# Editing a minibinder against a phage transcriptional regulator

The target was a phage transcriptional regulator from Enterobacterales, possibly a single domain of it. Its site comprised helical surfaces, strands and loops bearing both charged and hydrophobic side chains.

Target sequence: MSPVQFCKQLNGVNINQVNLFLESRHFLYDAEKDIYKSYVWRVHAYARDKYLTESPYIATTGFRQRQCYKIVLLKKGASWLYQQYLKGKLPMKKDWNGEFTHDKYSQVA

Starting binder, 94 residues: SLAALSEDDEMSDAQVAARNARAAQIIKIYIPIAKQMIAALKAKVKKKKGKKKKDDEKRLDKLQHILKKLQKGNIPTGKLQLYQEYIQKLQASS

All structures and outcomes here were predicted by a model and were not verified by measurement. Each mutant was built on the best binder so far, called the current lead, and compared with it.

## 1. Val16→Ile

Binder Val16, in helix 2, rested against target Arg25. Once isoleucine was introduced, the predicted interaction was essentially unaltered. The larger side chain made the same contact, so its extra carbon apparently added little. The starting design remained the current lead.

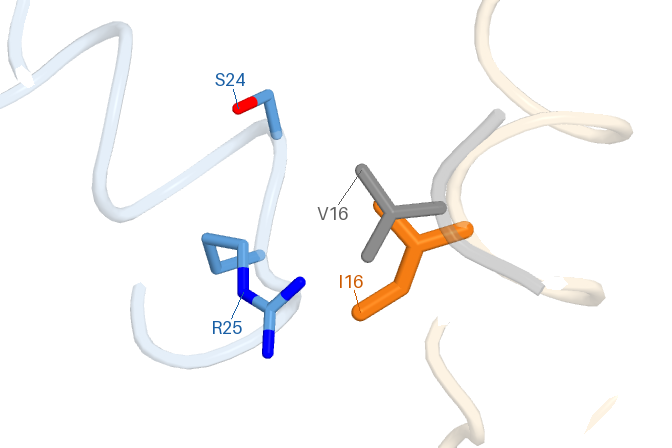
Val16→Ile, with the old side chain in gray, the new one in orange, and target Ser24 and Arg25 in blue. These views use one predicted model apiece and draw its polar contacts as dashes; the discussion ignores those that don't recur across predictions.

## 2. Tyr86→Phe

Binder Tyr86, in helix 4, had no lasting contact with the target. Judged against the current lead, removing its hydroxyl diminished predicted binding. Phenylalanine also stayed clear of the target, and although binder Arg19 gained packing against target Glu23, the contacts did not explain the loss.

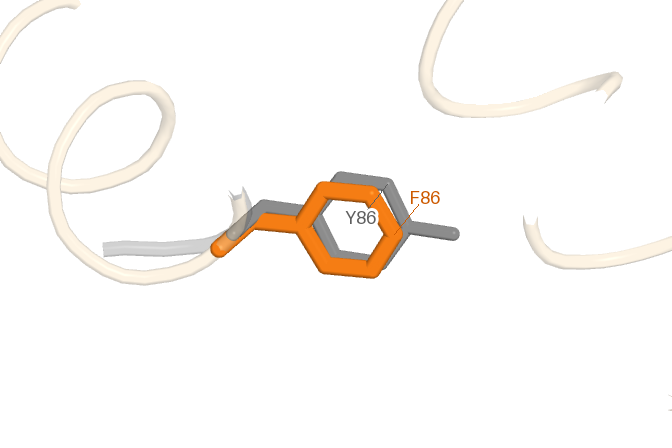
Tyr86→Phe, with no target residue close enough to draw.

## 3. Glu7→Asp/Asp13→Asn

Binder loop residue Glu7 grazed target Tyr46, while Asp13 in helix 2 formed salt bridges with target Arg25 and Lys89. Our model estimated that the pair weakened binding. Asp7 fell out of contact, and Asn13 kept only a hydrogen bond to target Arg25. Losing a negative charge beside two basic residues was a plausible cause, though neither edit was isolated.

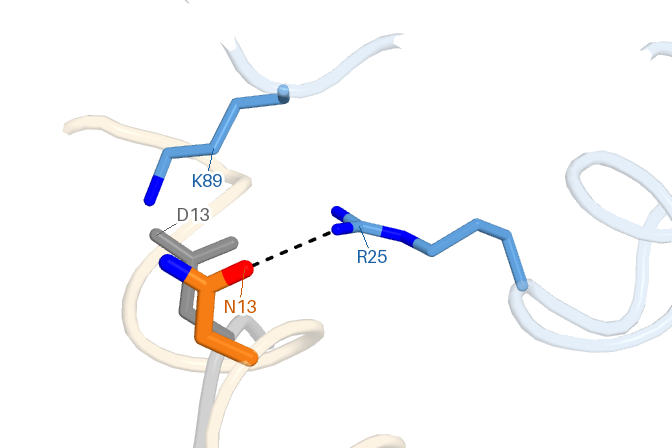
Asp13→Asn beside target Arg25 and Lys89.

## 4. Asp8→Gly/Met11→Leu/Tyr86→Phe

In the binder's first loop, Asp8 brushed target Tyr46 and Lys50, while Met11 lay against target His26 and made a backbone hydrogen bond to target Arg25. Binder Tyr86 had no steady partner. The mutant was predicted to be a poorer binder than the current lead. Leu11 kept both contacts, while Gly8 and Phe86 held none. Tyr86→Phe, already unfavorable alone, may have accounted for the decline.

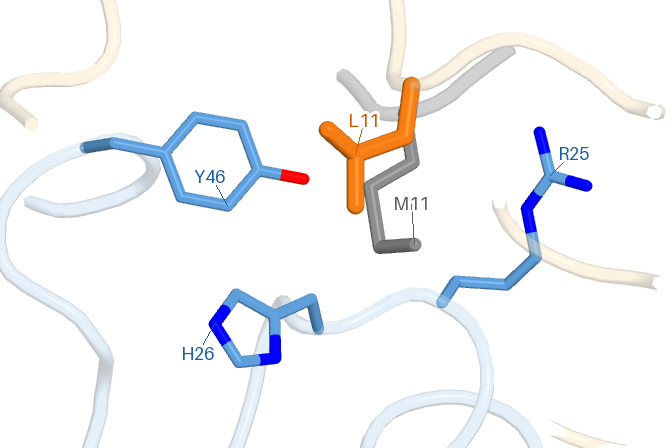
Met11→Leu beside target Arg25, His26 and Tyr46.

## 5. Asp9→Glu/Arg19→Gly

Binder loop residue Asp9 formed a salt bridge with target Lys50. Arg19, in helix 2, engaged target Glu23 through both its charge and its backbone, and leaned on target His26. The computed verdict was a large loss. The model could no longer place the binder reliably. Glycine probably removed an anchor and loosened the helix, although the longer acid at position 9 may have contributed.

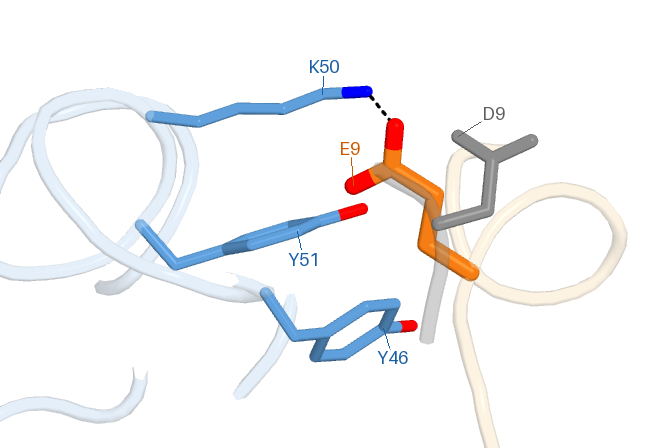
Asp9→Glu near target Tyr46, Lys50 and Tyr51.

## 6. Glu7→Gly/Gly78→Gln/Lys79→Arg

Binder Glu7 grazed target Tyr46, and Gly78 in helix 4 had no steady partner. Its neighbor Lys79 paired with target Asp30, lay against target Tyr39 and hydrogen-bonded to the target backbone at Glu32 and Asp34. With these edits, predicted binding improved.

Arg79 kept the salt bridge and packing but moved its hydrogen bonds to the backbone of target Ile35 and Lys37. Gly7 still grazed target Tyr46, Gln78 lightly touched target Glu23, Tyr29 and Asp30, and binder Leu82 gained packing against target Ile35. Arginine's broad guanidinium group may have suited this target loop, but no edit was isolated. All three were carried forward.

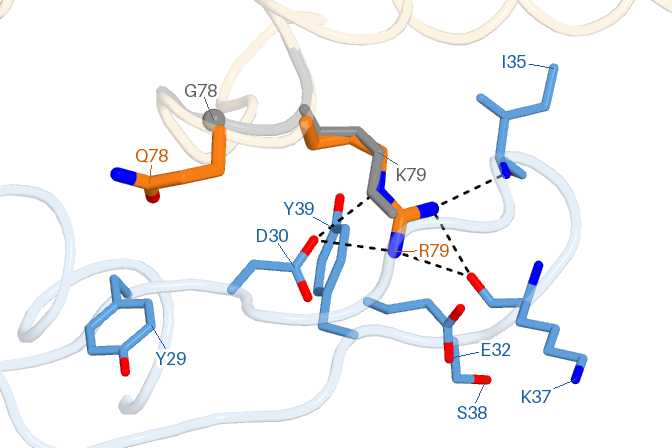
Gly78→Gln/Lys79→Arg among target Asp30, Glu32, Ile35, Lys37 and Tyr39.

## 7. Met11→Lys/Val16→Leu/Tyr83→Lys

Binder Met11, Val16 and Tyr83 (helix 4) rested on target His26, Arg25 and Ile35, respectively. Once these edits were introduced, the modelled interaction weakened sharply. No dependable binding arrangement emerged. Replacing two packing side chains with charged lysines was a possible cause.

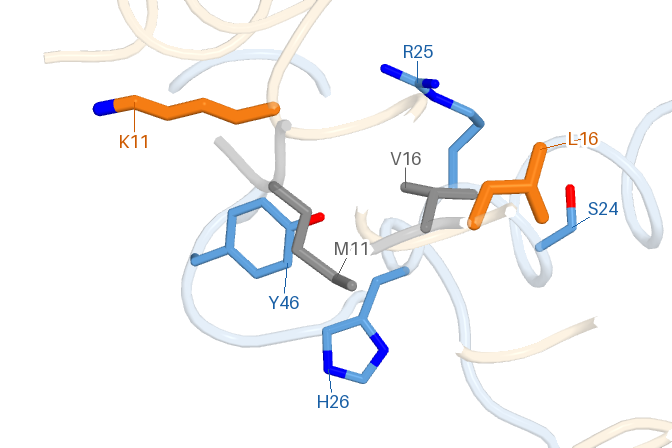
Met11→Lys/Val16→Leu laid onto the earlier design's pose, near target Ser24, Arg25, His26 and Tyr46.

## 8. Asp13→Asn/Asn74→Thr

Binder Asp13 paired with target Arg25 and Lys89, and Asn74, in the loop before helix 4, touched target Leu20. Against the current lead, the edits conferred diminished predicted binding. Thr74 preserved its contact, while Asn13 again traded the salt bridges for a hydrogen bond. As in mutant 3, the missing charge was the likely culprit.

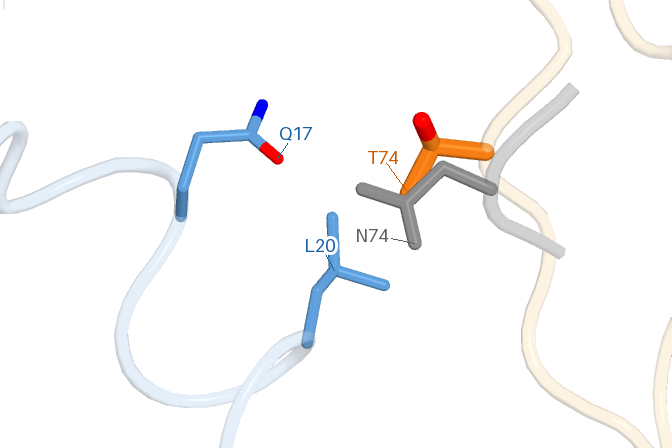
Asn74→Thr beside target Gln17 and Leu20.

## 9. Leu82→Thr

Binder Leu82, in helix 4, sat against target Lys33 and Ile35. Our model estimated that threonine left binding about the same. It only skimmed both residues, suggesting that close packing here was dispensable. Leucine was retained.

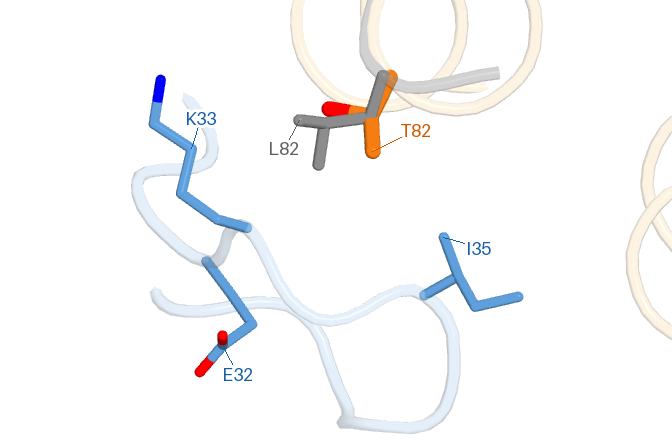
Leu82→Thr beside target Glu32, Lys33 and Ile35.

## 10. Asp8→Gly

Binder Asp8 made only glancing contact with target Tyr46. The mutant was predicted to bind on par with the current lead. Gly8 brushed target Tyr46 and Lys50, so the aspartate side chain seemed to contribute little at this stage. The edit was not kept.

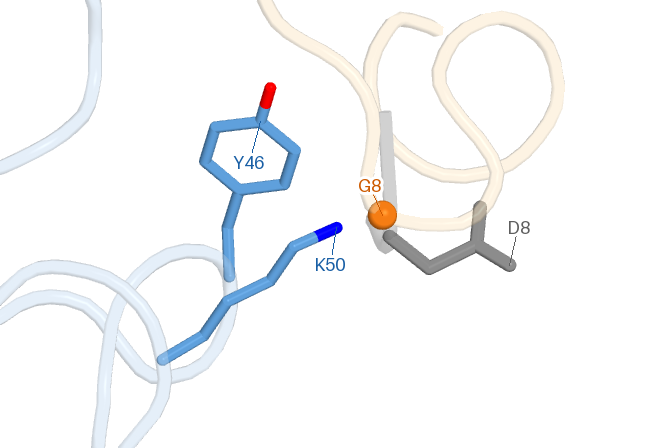
Asp8→Gly near target Tyr46 and Lys50, with the old binder laid onto the new pose.

## 11. Val16→Glu/Asn20→Leu/Asn74→Ala

Binder Val16 rested on target Arg25, Asn20 in helix 2 grazed target Ser24, and Asn74 lay against target Leu20. The computed verdict was a loss. Glu16 added a salt bridge to target Arg25, but Leu20 lost contact and Ala74 only skimmed target Leu20 and Tyr39. Those reduced contacts may have outweighed the new charge pair.

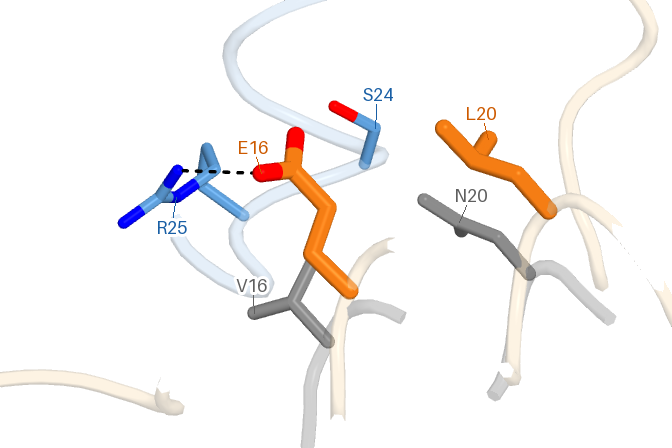
Val16→Glu/Asn20→Leu beside target Ser24 and Arg25.

## 12. Met11→Leu/Ala23→Lys

Binder Met11 lay against target His26, while Ala23 in helix 2 had no steady partner. With this pair, predicted binding improved.

Leu11 kept its contact, and binder Lys23 formed a salt bridge with target Glu23. Binder Gly7 and Asp9 gained backbone hydrogen bonds to target His26, and binder Asp8 settled against target Ala45, although binder Asp13 lost its bridge to target Lys89. The new charge pair and a better-seated loop plausibly helped, but the edits' contributions could not be separated. Both were carried forward.

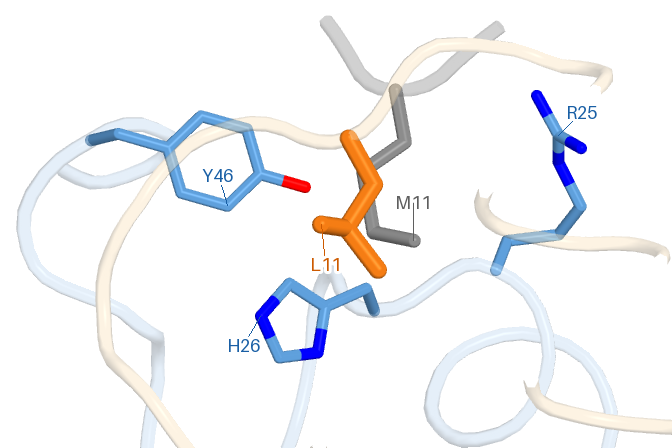
Met11→Leu with target Arg25, His26 and Tyr46.

## 13. Leu82→Tyr

Binder Leu82 still contacted target Lys33 and Ile35. Once tyrosine was introduced, the predicted interaction weakened. Tyr82 kept only the Lys33 contact, while binder Arg79 picked up packing against target Ile35. Since the smaller threonine had been tolerated, the ring's bulk was a likelier problem than the lost contact.

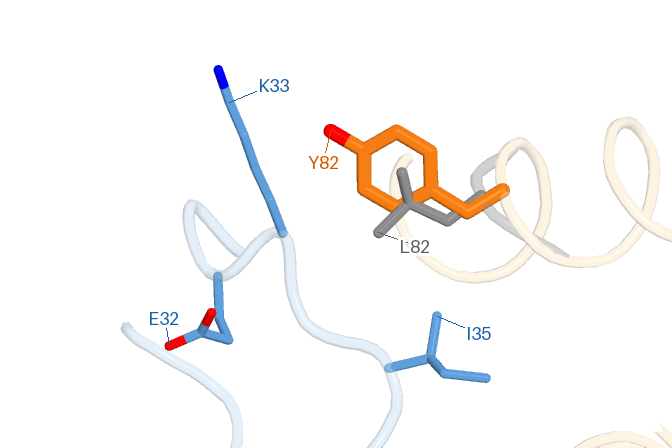
Leu82→Tyr beside target Glu32, Lys33 and Ile35.

## 14. Asn74→His/Ile75→Ala/Tyr83→Phe

Binder Asn74 lay against target Leu20, its loop neighbor Ile75 grazed target Glu23, and Tyr83 rested on target Ile35. Judged against the current lead, the edits greatly diminished predicted binding.

His74 and Ala75 made only light contacts, while Phe83 kept its packing. Binder helix 3 lost hydrogen bonds from Asp61 to target Tyr36 and from His65 to the backbone of target Ile35, plus Lys62's packing against that isoleucine. Gains elsewhere, including salt bridges from binder Glu10 and Asp13, did not compensate. The altered loop may have unseated helix 3.

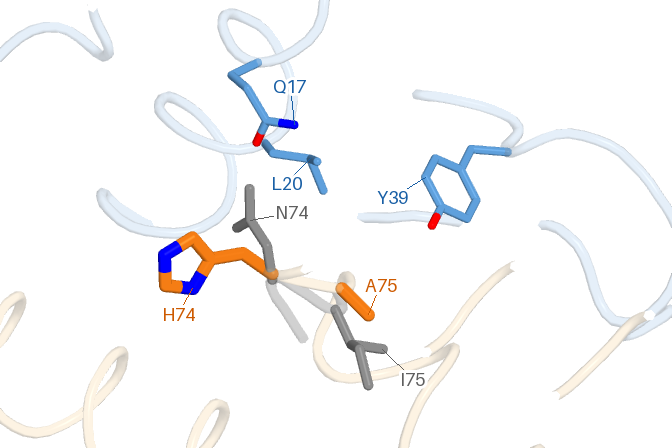
Asn74→His/Ile75→Ala near target Gln17, Leu20 and Tyr39.

## 15. Asp8→Asn/Arg19→Val/Pro76→Asn

Binder Asp8 now hydrogen-bonded to target His44 and Ala45, and Arg19 engaged target Glu23, Ser24 and His26. Binder loop residue Pro76 nestled among target Leu20, Glu23, Asp30, Tyr39 and Trp41. Our model estimated that the edits severely reduced binding.

Val19 held no contact, Asn8 shifted to target Lys50, and the first loop lost its hydrogen bonds to target His26. Asn76 gained a hydrogen bond to target Asp30 but left target Leu20 and Tyr39. Several anchors probably failed together, including the arginine also removed in mutant 5.

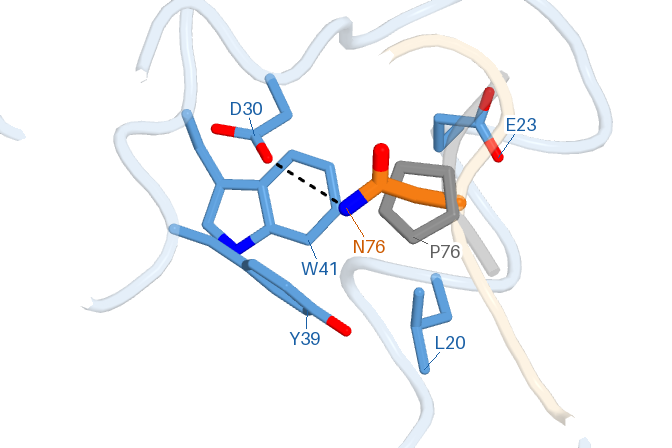
Pro76→Asn among target Leu20, Glu23, Asp30, Tyr39 and Trp41.

## 16. Leu5→Phe

Binder Leu5, in helix 1, made faint contact with target His26. The mutant was predicted to be a better binder than the current lead. Phe5 remained just as peripheral, while binder Arg19 gained packing against target Ser24. Phenylalanine's own contacts did not explain the gain, which may have been indirect. The edit was kept.

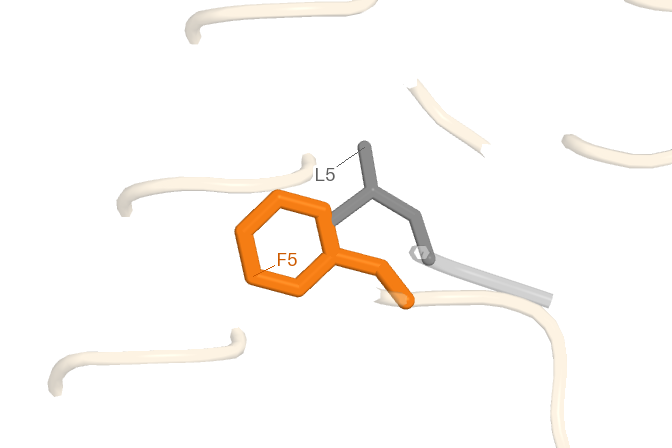
Leu5→Phe, with no target residue close enough to draw.

## What this target wanted from a binder

Mutant 16 was the best design, with predicted binding far better than at the start. It carried Leu5→Phe/Glu7→Gly/Met11→Leu/Ala23→Lys/Gly78→Gln/Lys79→Arg.

Final sequence: SLAAFSGDDELSDAQVAARNARKAQIIKIYIPIAKQMIAALKAKVKKKKGKKKKDDEKRLDKLQHILKKLQKGNIPTQRLQLYQEYIQKLQASS

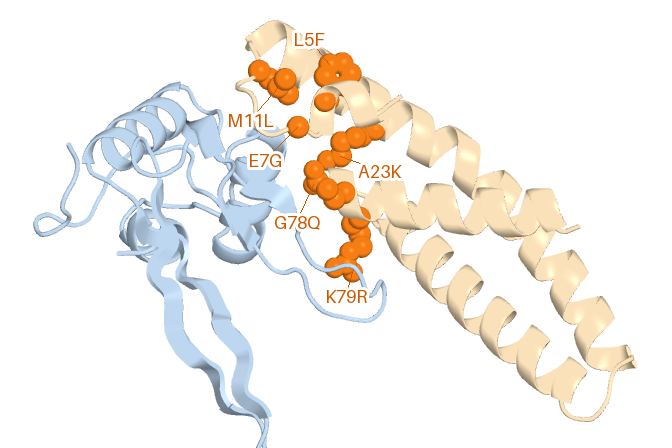
The final complex, with the target in pale blue, the binder in pale orange and side chains that differ from the start as orange spheres.

The predictions favored complementary charges on binder helix 2: Asp13 facing target Arg25, and Arg19 and Lys23 facing target Glu23. They also favored phenylalanine at binder position 5 and a first loop that held target His26 through backbone hydrogen bonds and nonpolar Leu11.

Elsewhere, the preferred designs set binder Pro76 against target Leu20, Tyr39 and Trp41, and binder Arg79 between target Asp30 and the neighboring loop backbone. Binder Lys62, His65, Ile66 and Tyr83 gathered around target Ile35. Much of this evidence came from contacts and combined edits, so individual contributions remained uncertain.

Single edits argued against tyrosine at binder position 82 and phenylalanine at 86. Combined edits suggested avoiding a neutral residue at 13, lysines at 11 and 83, changes that disturbed the 74–76 loop and, especially, the loss of Arg19.